# Changes to an antibody Fv directed at a bacterial acylphosphatase

Target, bacterial acylphosphatase: MVIRRRVVISGLVQGVAFRWYTRSKARELGLLGWVRNLANGRVEATFEGEEQNVYKMIEWCRRGPSHSRVEDLKIYEESPTGEFSDFEIRHTGGTLW

Starting Fv, with heavy (HC) and light (LC) chains each numbered sequentially: VH: QVQLVQSGAEVKKPGSSVKVSCKASGGDSSIDDFSWVRQAPGQGLEWMGWIRSLVDKSNYAQKFQGRVIITADESSNTAYMELNSLKSEDTAVYYCAKGQLYVSIRIDYLYLNLFDIWGQGTMVTVSS VL: DIVLTQTPLSLPVSLGDQASISCRSSQSVVSSSGYSSLHWYLQKPGQSPKLLIYKVSNRYSGVPDRFSGSGSGTDFTLKISRVEAEDLGVYFCSQTTQSPRTTFGAGTKLELK

Predicted structure:
Amino acid sequence: MVIRRRVVISGLVQGVAFRWYTRSKARELGLLGWVRNLANGRVEATFEGEEQNVYKMIEWCRRGPSHSRVEDLKIYEESPTGEFSDFEIRHTGGTLW
Amino acid sequence: QVQLVQSGAEVKKPGSSVKVSCKASGGDSSIDDFSWVRQAPGQGLEWMGWIRSLVDKSNYAQKFQGRVIITADESSNTAYMELNSLKSEDTAVYYCAKGQLYVSIRIDYLYLNLFDIWGQGTMVTVSS
Amino acid sequence: DIVLTQTPLSLPVSLGDQASISCRSSQSVVSSSGYSSLHWYLQKPGQSPKLLIYKVSNRYSGVPDRFSGSGSGTDFTLKISRVEAEDLGVYFCSQTTQSPRTTFGAGTKLELK
């Protein structure tokens, strides 16, 4: 069953390669969507794919990469749309990298 | 317990705009989805739109697209609803509402977009 | 948009009666996570609406057990086993299948005969 989840991650989650590891893990799990930094210091991501792999991805996000500290993770349900062809890092509101 | 306190009643002329505020206080305010729902006198509830303040993203009901602007200030835990080009049929009580209900769905705890917390309502009267 | 049709629009009762309110959706309200995204609110006269039942049958905190919700597919029912004066007001069903978008039924006014 294909599901879609939106997550907002708080804590020491920027400047620790969180987005890069998220993309790497999401691609490993065959998930589509995106991850981005927010101006308020949080990370936001969308995961769309096979239900069990979305759950594995969210559990990975609770731990985060080695130098991160995930203090809170909020999970929102969304309807899958099939709009994604890859898992990408997106920019913070018009910021290019 | 989270409380929502809205700005006071307003009387407006047709063609003007109104901006209603909604301040959240108390409780766990780390997730701040705010919705705006209006109710014309003697009528039902009408969802206008929503903002996820943590990510500054809004979504509007089609009926209000182009006339409504919903914003939030995370530092003050305050959401705003601005309705432009007011008409007499915009006379209504305007509610802000939010959810704090987490439910267990399989292995996730999810915020549902439910309205378990409502502001007191703001009467906006549009008359010529 | 998913349209919710409530019946009846007005439900006159005597205190102590059973009451039953129907909500029919124009299409499935089953979320991508497999639950029915159908909820009920009560608005007492002069008050803001209050959440009563969520996900078809789950009573919100503090809601008496005389309120029960049931249904599946597109047909849902709110029942009150023994109406009390504090239950009078307007009942709205609501759906959140395409979150964050929300729609409401037109309401059912529960009032004394």

All complexes were modelled, and the binding outcomes are predictions drawn from them rather than measurements.

## HC L54V, V55I, D108P and LC S33Y

These changes were predicted to impair binding, so the starting design remained the template, the best design so far. The mutant could not be placed reliably on the target. In the template, HC Leu54 and Val55 of CDR-H2 lay against target strands, while HC Asp108 and LC Ser33 made polar contacts with target Arg5. Altering all these sites together obscured the cause.

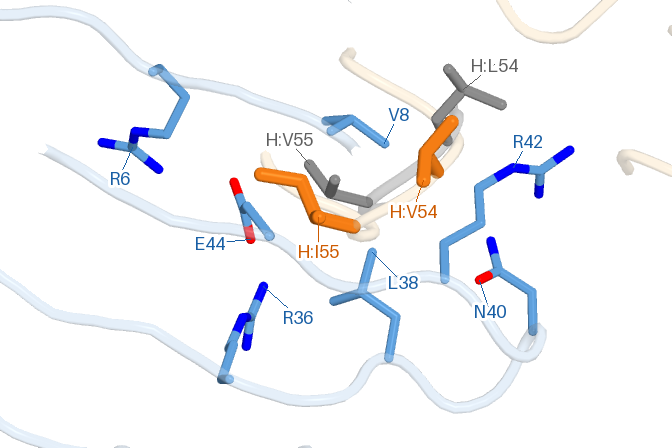
HC L54V and V55I near target Val8, Leu38 and Arg42, with old side chains gray, new ones orange and target residues blue. These views use one predicted model apiece and draw its polar contacts as dashes; the text follows the consensus of the predictions, so the two can differ.

## HC I107G, D108V and LC S32G, S33D

Predicted binding was improved, and this mutant became the template. In CDR-H3, Gly107 gave up isoleucine's contact with target Tyr55. HC Val108 still packed against that ring, a suitable partner for a nonpolar side chain, but lacked aspartate's salt bridge to target Arg5.

In CDR-L1, both changes removed hydrogen bonds to target Glu77, and LC Asp33 brought a like charge near it. However, HC Tyr111 gained a backbone hydrogen bond with Glu77, and HC Leu112 packed against it. This closer fit along the strand may have outweighed the losses.

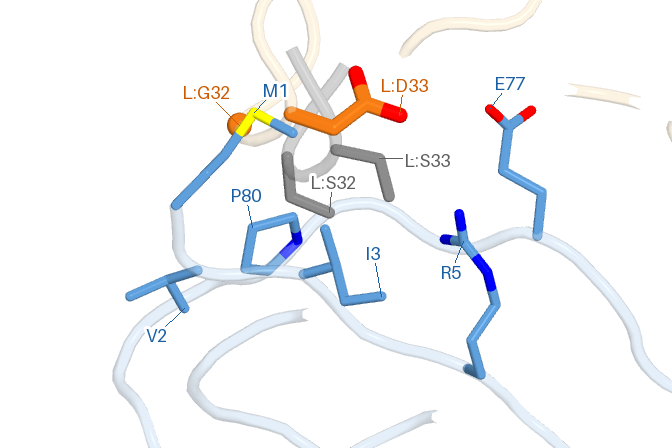
LC S32G and S33D near target Arg5, Glu77 and Pro80.

## HC W50R

The modelled interaction got stronger with W50R, which was carried forward. HC Trp50 in CDR-H2 had rested against Trp97, the target's last residue, whereas arginine found no lasting partner. The contacts did not explain the gain.

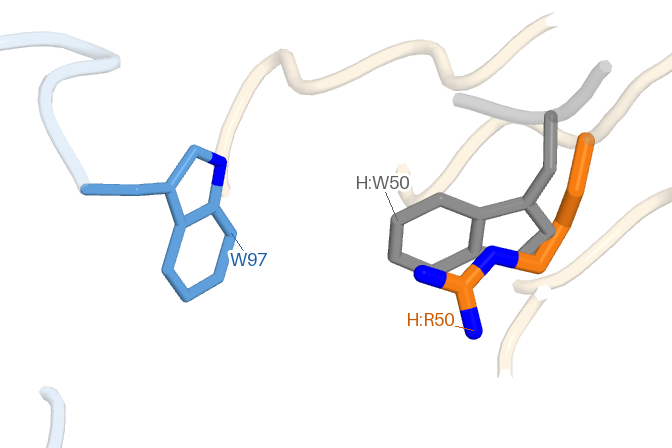
HC W50R beside target Trp97.

## HC V108L, Y109R, L110P and Y111M

This mutant was expected to be a much weaker binder and was discarded. It had no dependable pose. In the template, HC Leu110 covered target Arg5 and Ile75 through Glu77, while HC Tyr111 paired its backbone with that strand and packed against target Lys74 and Tyr76. Proline restricts the backbone and methionine lacks a ring, so either could have disturbed this arrangement.

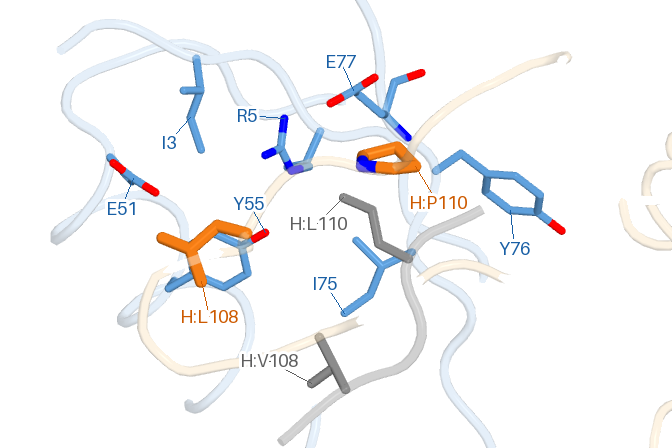
HC V108L and L110P near target Arg5, Tyr55 and Ile75.

## HC D56E and LC Y35N, S36T

Together these changes were predicted to be helpful, and they entered the template. In CDR-L1, Asn35 donated a hydrogen bond to target Glu77, which tyrosine had stopped contacting. HC residue 56 merely went from grazing target Thr95 to grazing Asn40, and LC residue 36 stayed out of contact. The new amide bond was the most plausible contributor, though it was not isolated.

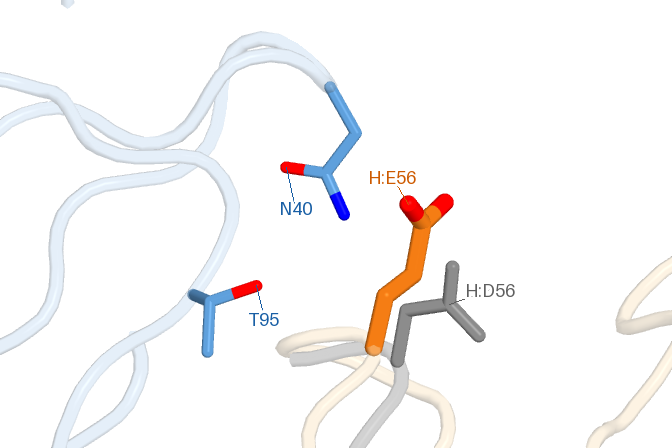
HC D56E with target Asn40 and Thr95.

## HC R52A, L54D and I105G

Predicted binding was sharply reduced, and the template stood. Alanine removed most of the HC Arg52 side chain that lay against target Tyr76. Aspartate put a charge where HC Leu54 had fitted among target Val8, Arg42 and Lys74. HC Ile105 had only brushed target Tyr55, making the CDR-H2 changes the likelier causes, but no trustworthy pose emerged to check this.

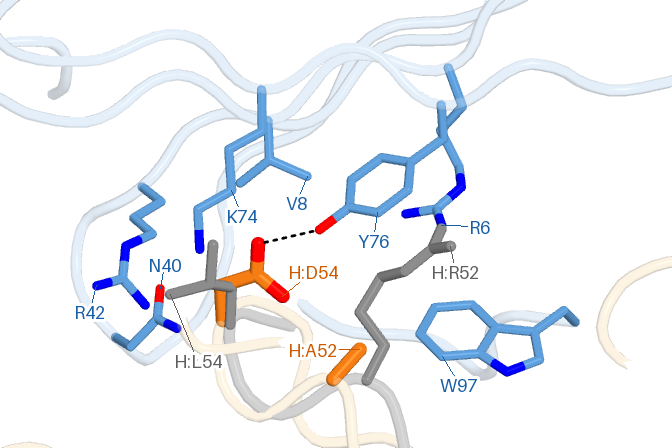
HC R52A and L54D near target Val8, Arg42, Lys74 and Tyr76.

## HC I105G and LC D33S, N35S, T36S

The modelled interaction got weaker, so these changes were dropped. LC Asp33 had by then settled against target Ile3 and Pro80, whereas serine only skimmed target Met1. LC Ser35 lost asparagine's bond to target Glu77, and HC Gly105 and LC Ser36 made no steady contact. The binder shifted, with CDR-H3 gaining contacts at target Asp72 and Leu73 and losing its backbone bond to Glu77. The CDR-L1 contacts may therefore have helped hold the pose.

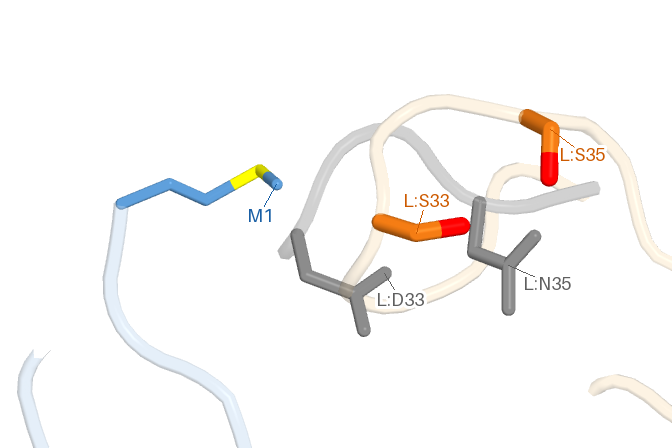
LC D33S and N35S with target Met1.

## HC L54W, V55I, V108Q and LC T97P

This combination was predicted to be very harmful and was not kept. Its position on the target was uncertain. The larger side chains may have crowded target Val8, which HC Leu54 and Val55 both touched. HC Gln108 made a contact with target Tyr55 more polar, and proline in CDR-L3 may have disturbed the backbone bond from LC Thr97 to target Ser79.

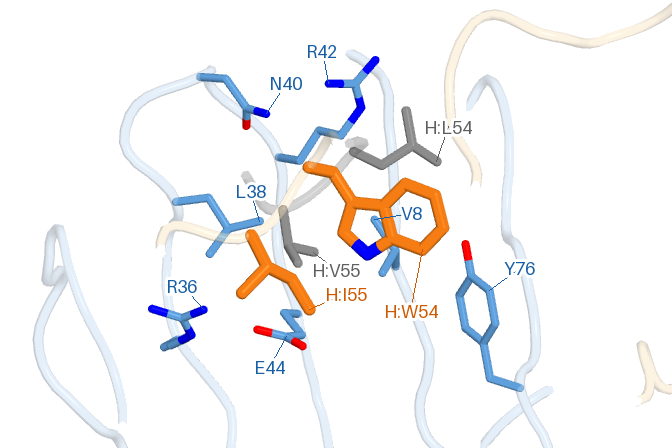
HC L54W and V55I near target Val8, Leu38 and Glu44.

## HC R52L

On its own, R52L was predicted to impair binding severely, and arginine was retained. Leucine still packed against target Tyr76, but HC Leu54 and Val55 both lost target Val8, and Val55 also lost Leu38. HC Lys57 came near the like-charged target Arg6, and a new salt bridge from HC Asp32 to target Lys74 did not compensate. Arginine thus appeared to help position the rest of CDR-H2.

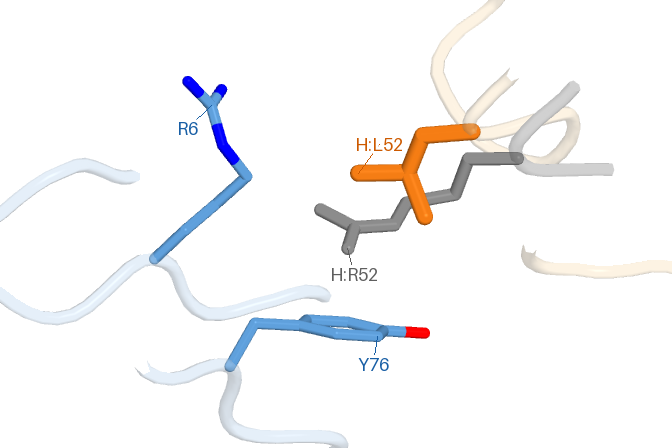
HC R52L with target Arg6 and Tyr76.

## HC D33E, R52P, R106M and Y111F

Predicted binding was greatly reduced, leaving the template in place. No reliable complex was obtained. Methionine could not form HC Arg106's salt bridge to target Glu51, and phenylalanine lacked the hydroxyl with which HC Tyr111 could bond to target Lys74. HC Asp33 had scarcely reached target Tyr76, but replacing HC Arg52 beside that ring had already been costly.

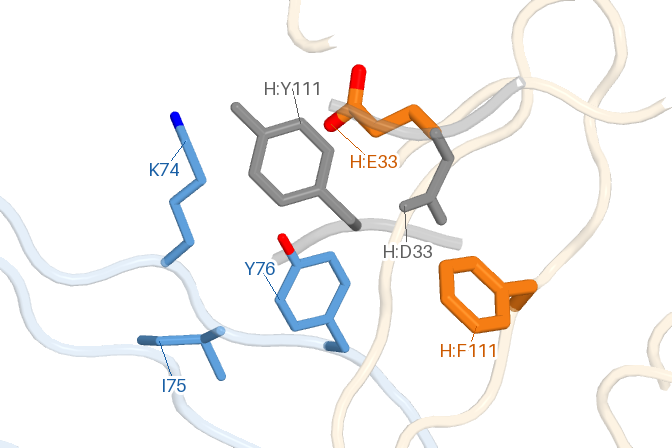
HC D33E and Y111F near target Lys74, Ile75 and Tyr76.

## HC D28N, K57E and LC S37Y, Y60F

These changes were predicted to improve binding and were adopted. LC Ser37 in CDR-L1 had hardly reached target Glu77, but the larger tyrosine packed against both Glu77 and Ser79. The hydrogen bond to Ser79 passed from LC Thr97 to LC Ser31. HC Asn28 and LC Phe60 stayed out of contact, and HC Glu57 sat near the like-charged target Glu44. The added packing offered the simplest explanation, although the changes were not separated.

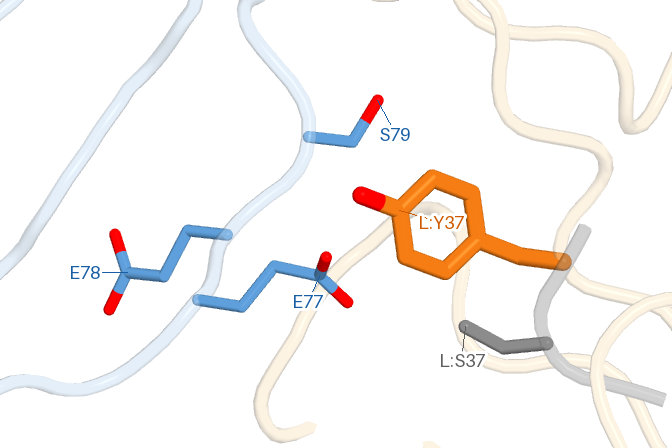
LC S37Y beside target Glu77, Glu78 and Ser79.

## HC S104I and LC S31T, T102I

The mutant was expected to be a weaker binder and was set aside. LC Thr31 touched target Ser79 without serine's hydrogen bond. HC Ile104 gained only glancing contact with target Tyr55 and Ile75, and LC Ile102 gained none. CDR-H3 also lost the bridge from Arg106 to target Glu51 and the packing of Val108 against target Tyr55. New contacts at target Tyr76 and Glu78 apparently did not make up for this.

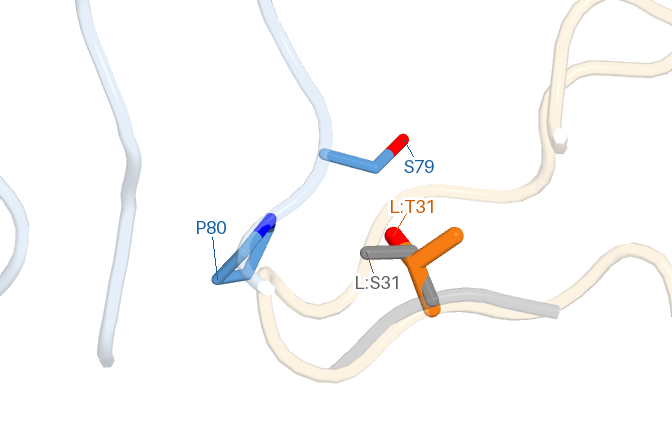
LC S31T near target Ser79 and Pro80.

## HC L112D and LC S31E, N35K, S99T

The modelled interaction got far weaker, and none of these changes survived. HC Leu112 had packed against target Glu77, so aspartate risked repulsion there. LC Ser31 and Asn35 had bonded to target Ser79 and Glu77, and longer, charged replacements may not have fitted, even with lysine's complementary charge. LC Ser99 had been peripheral. Without a credible pose, these explanations remained tentative.

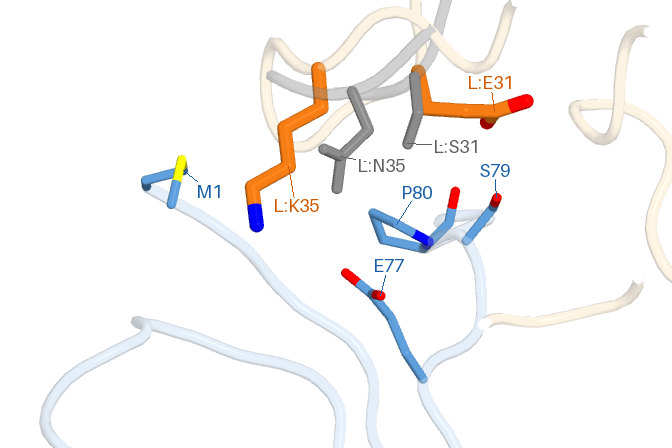
LC S31E and N35K near target Glu77, Ser79 and Pro80.

## HC L54D, G99E and LC S31T, R101L

This set was predicted to impair binding strongly and was rejected. HC Asp54 kept the backbone bond to target Asn40 and contact with target Arg42, but lost leucine's packing against Val8 and Lys74. Despite the basic neighbours, the site seemed to favor a hydrocarbon side chain. LC Thr31 again lacked the bond to target Ser79, while HC Glu99 and LC Leu101 stayed clear of the target.

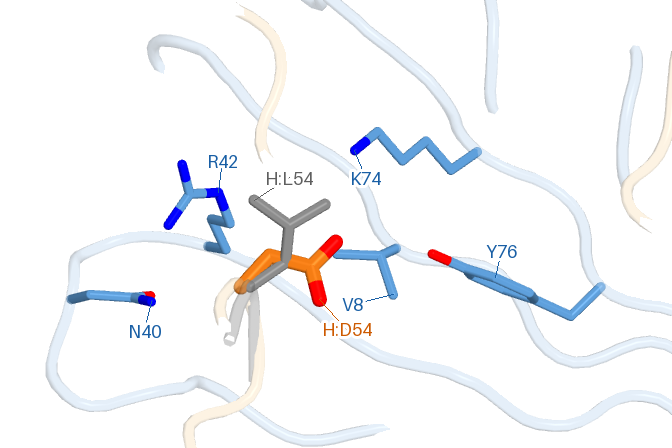
HC L54D among target Val8, Asn40, Arg42 and Lys74.

## HC R50W

Restoring tryptophan was predicted to be harmful, so HC Arg50 stayed. Neither residue held a target contact, and the mutant even gained some elsewhere, including a salt bridge from HC Glu57 to target Arg6. The preference for arginine matched the earlier result and again had no explanation in the contacts.

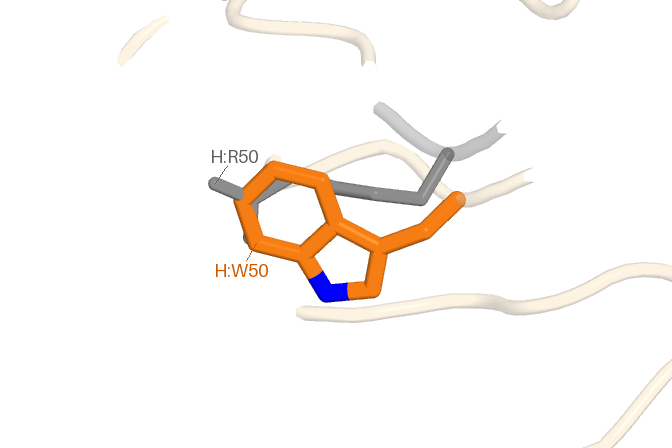
HC R50W, with no target residue near enough to draw.

## HC R106P

With R106P, predicted binding was heavily reduced, and the template was kept. Arginine had formed a salt bridge with Glu51 on the target helix, whereas proline made no lasting contact. Nearby HC Val108 also came away from target Tyr55. Both the missing charge and a constrained CDR-H3 backbone could have contributed.

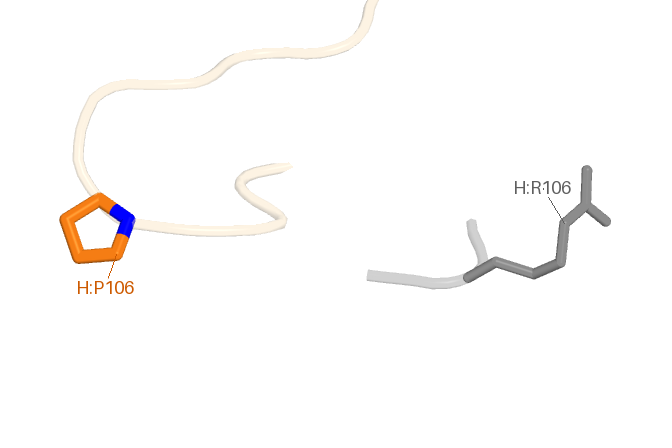
HC R106P, with no target residue within drawing range.

## HC V108S

V108S was expected to give a far weaker binder and was not adopted. Serine exchanged valine's packing against target Tyr55 for a hydrogen bond to target Arg62. Although HC Ile105 and Arg106 moved against Tyr55, Arg106 lost its bridge to target Glu51, and HC Tyr111 stopped packing against target Lys74. Valine's nonpolar contact seemed to keep the loop seated.

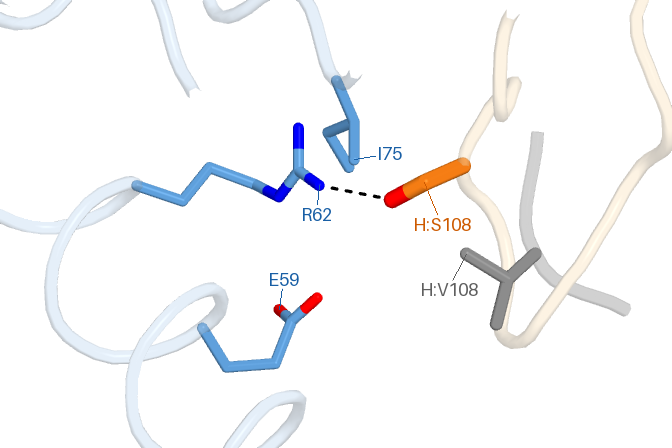
HC V108S near target Glu59, Arg62 and Ile75.

## HC R52L and LC V29L, Q98H

These changes were predicted to be very harmful and were discarded. The model settled on no convincing pose. Neither LC position had held a target contact, whereas HC Arg52 had lain against target Tyr76. Since R52L alone had caused a large predicted loss, it was the likeliest cause here.

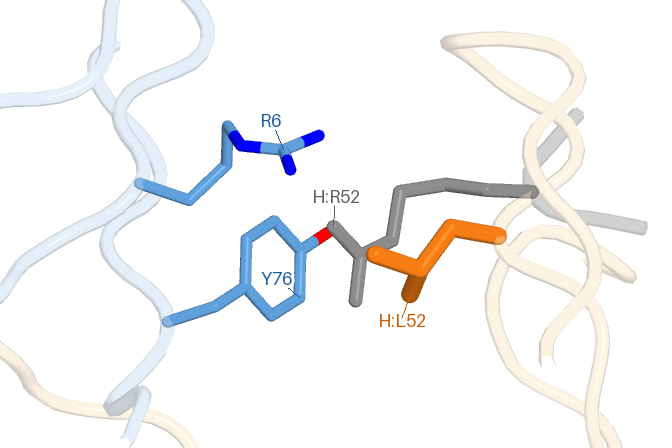
HC R52L near target Arg6 and Tyr76.

## The final design and the target's preferences

The best design carried HC D28N, W50R, D56E, K57E, I107G and D108V, with LC S32G, S33D, Y35N, S36T, S37Y and Y60F. It was expected to be a much stronger binder than the starting Fv, and its interface was modelled with confidence.

Final sequence: VH: QVQLVQSGAEVKKPGSSVKVSCKASGGNSSIDDFSWVRQAPGQGLEWMGRIRSLVEESNYAQKFQGRVIITADESSNTAYMELNSLKSEDTAVYYCAKGQLYVSIRGVYLYLNLFDIWGQGTMVTVSS VL: DIVLTQTPLSLPVSLGDQASISCRSSQSVVSGDGNTYLHWYLQKPGQSPKLLIYKVSNRFSGVPDRFSGSGSGTDFTLKISRVEAEDLGVYFCSQTTQSPRTTFGAGTKLELK

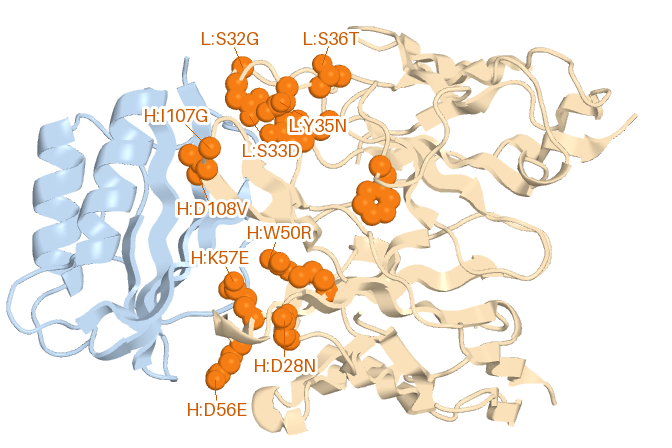
The final complex, with the target pale blue, the binder pale orange and side chains that differ from the start as orange spheres.

The predictions favored a binder lying along the target strand from Lys74 to Glu77. HC Tyr111 supplied backbone pairing and an aromatic side chain, flanked by nonpolar Leu110 and Leu112. Around target Glu77 and Ser79, the favored arrangement combined hydrogen bonds from LC Ser31 and Asn35, packing from LC Tyr37 and a salt bridge from LC Lys55. LC Asp33 rested against target Ile3 and Pro80.

On either side, the models preferred nonpolar packing beside a salt bridge. HC Val108 and Arg106 met target Tyr55 and Glu51 on the helix. HC Leu54 and Val55 covered target Val8 and Leu38, while framework HC Glu74 paired with target Arg42.

Single changes gave the firmest guidance: the predictions favored arginine at HC 50, 52 and 106 and valine at HC 108, over tryptophan, leucine, proline and serine respectively. Combined changes argued more tentatively against resizing or charging HC Leu54, putting proline elsewhere in CDR-H3, or giving up the CDR-L1 hydrogen bonds to target Glu77 and Ser79 without replacing them.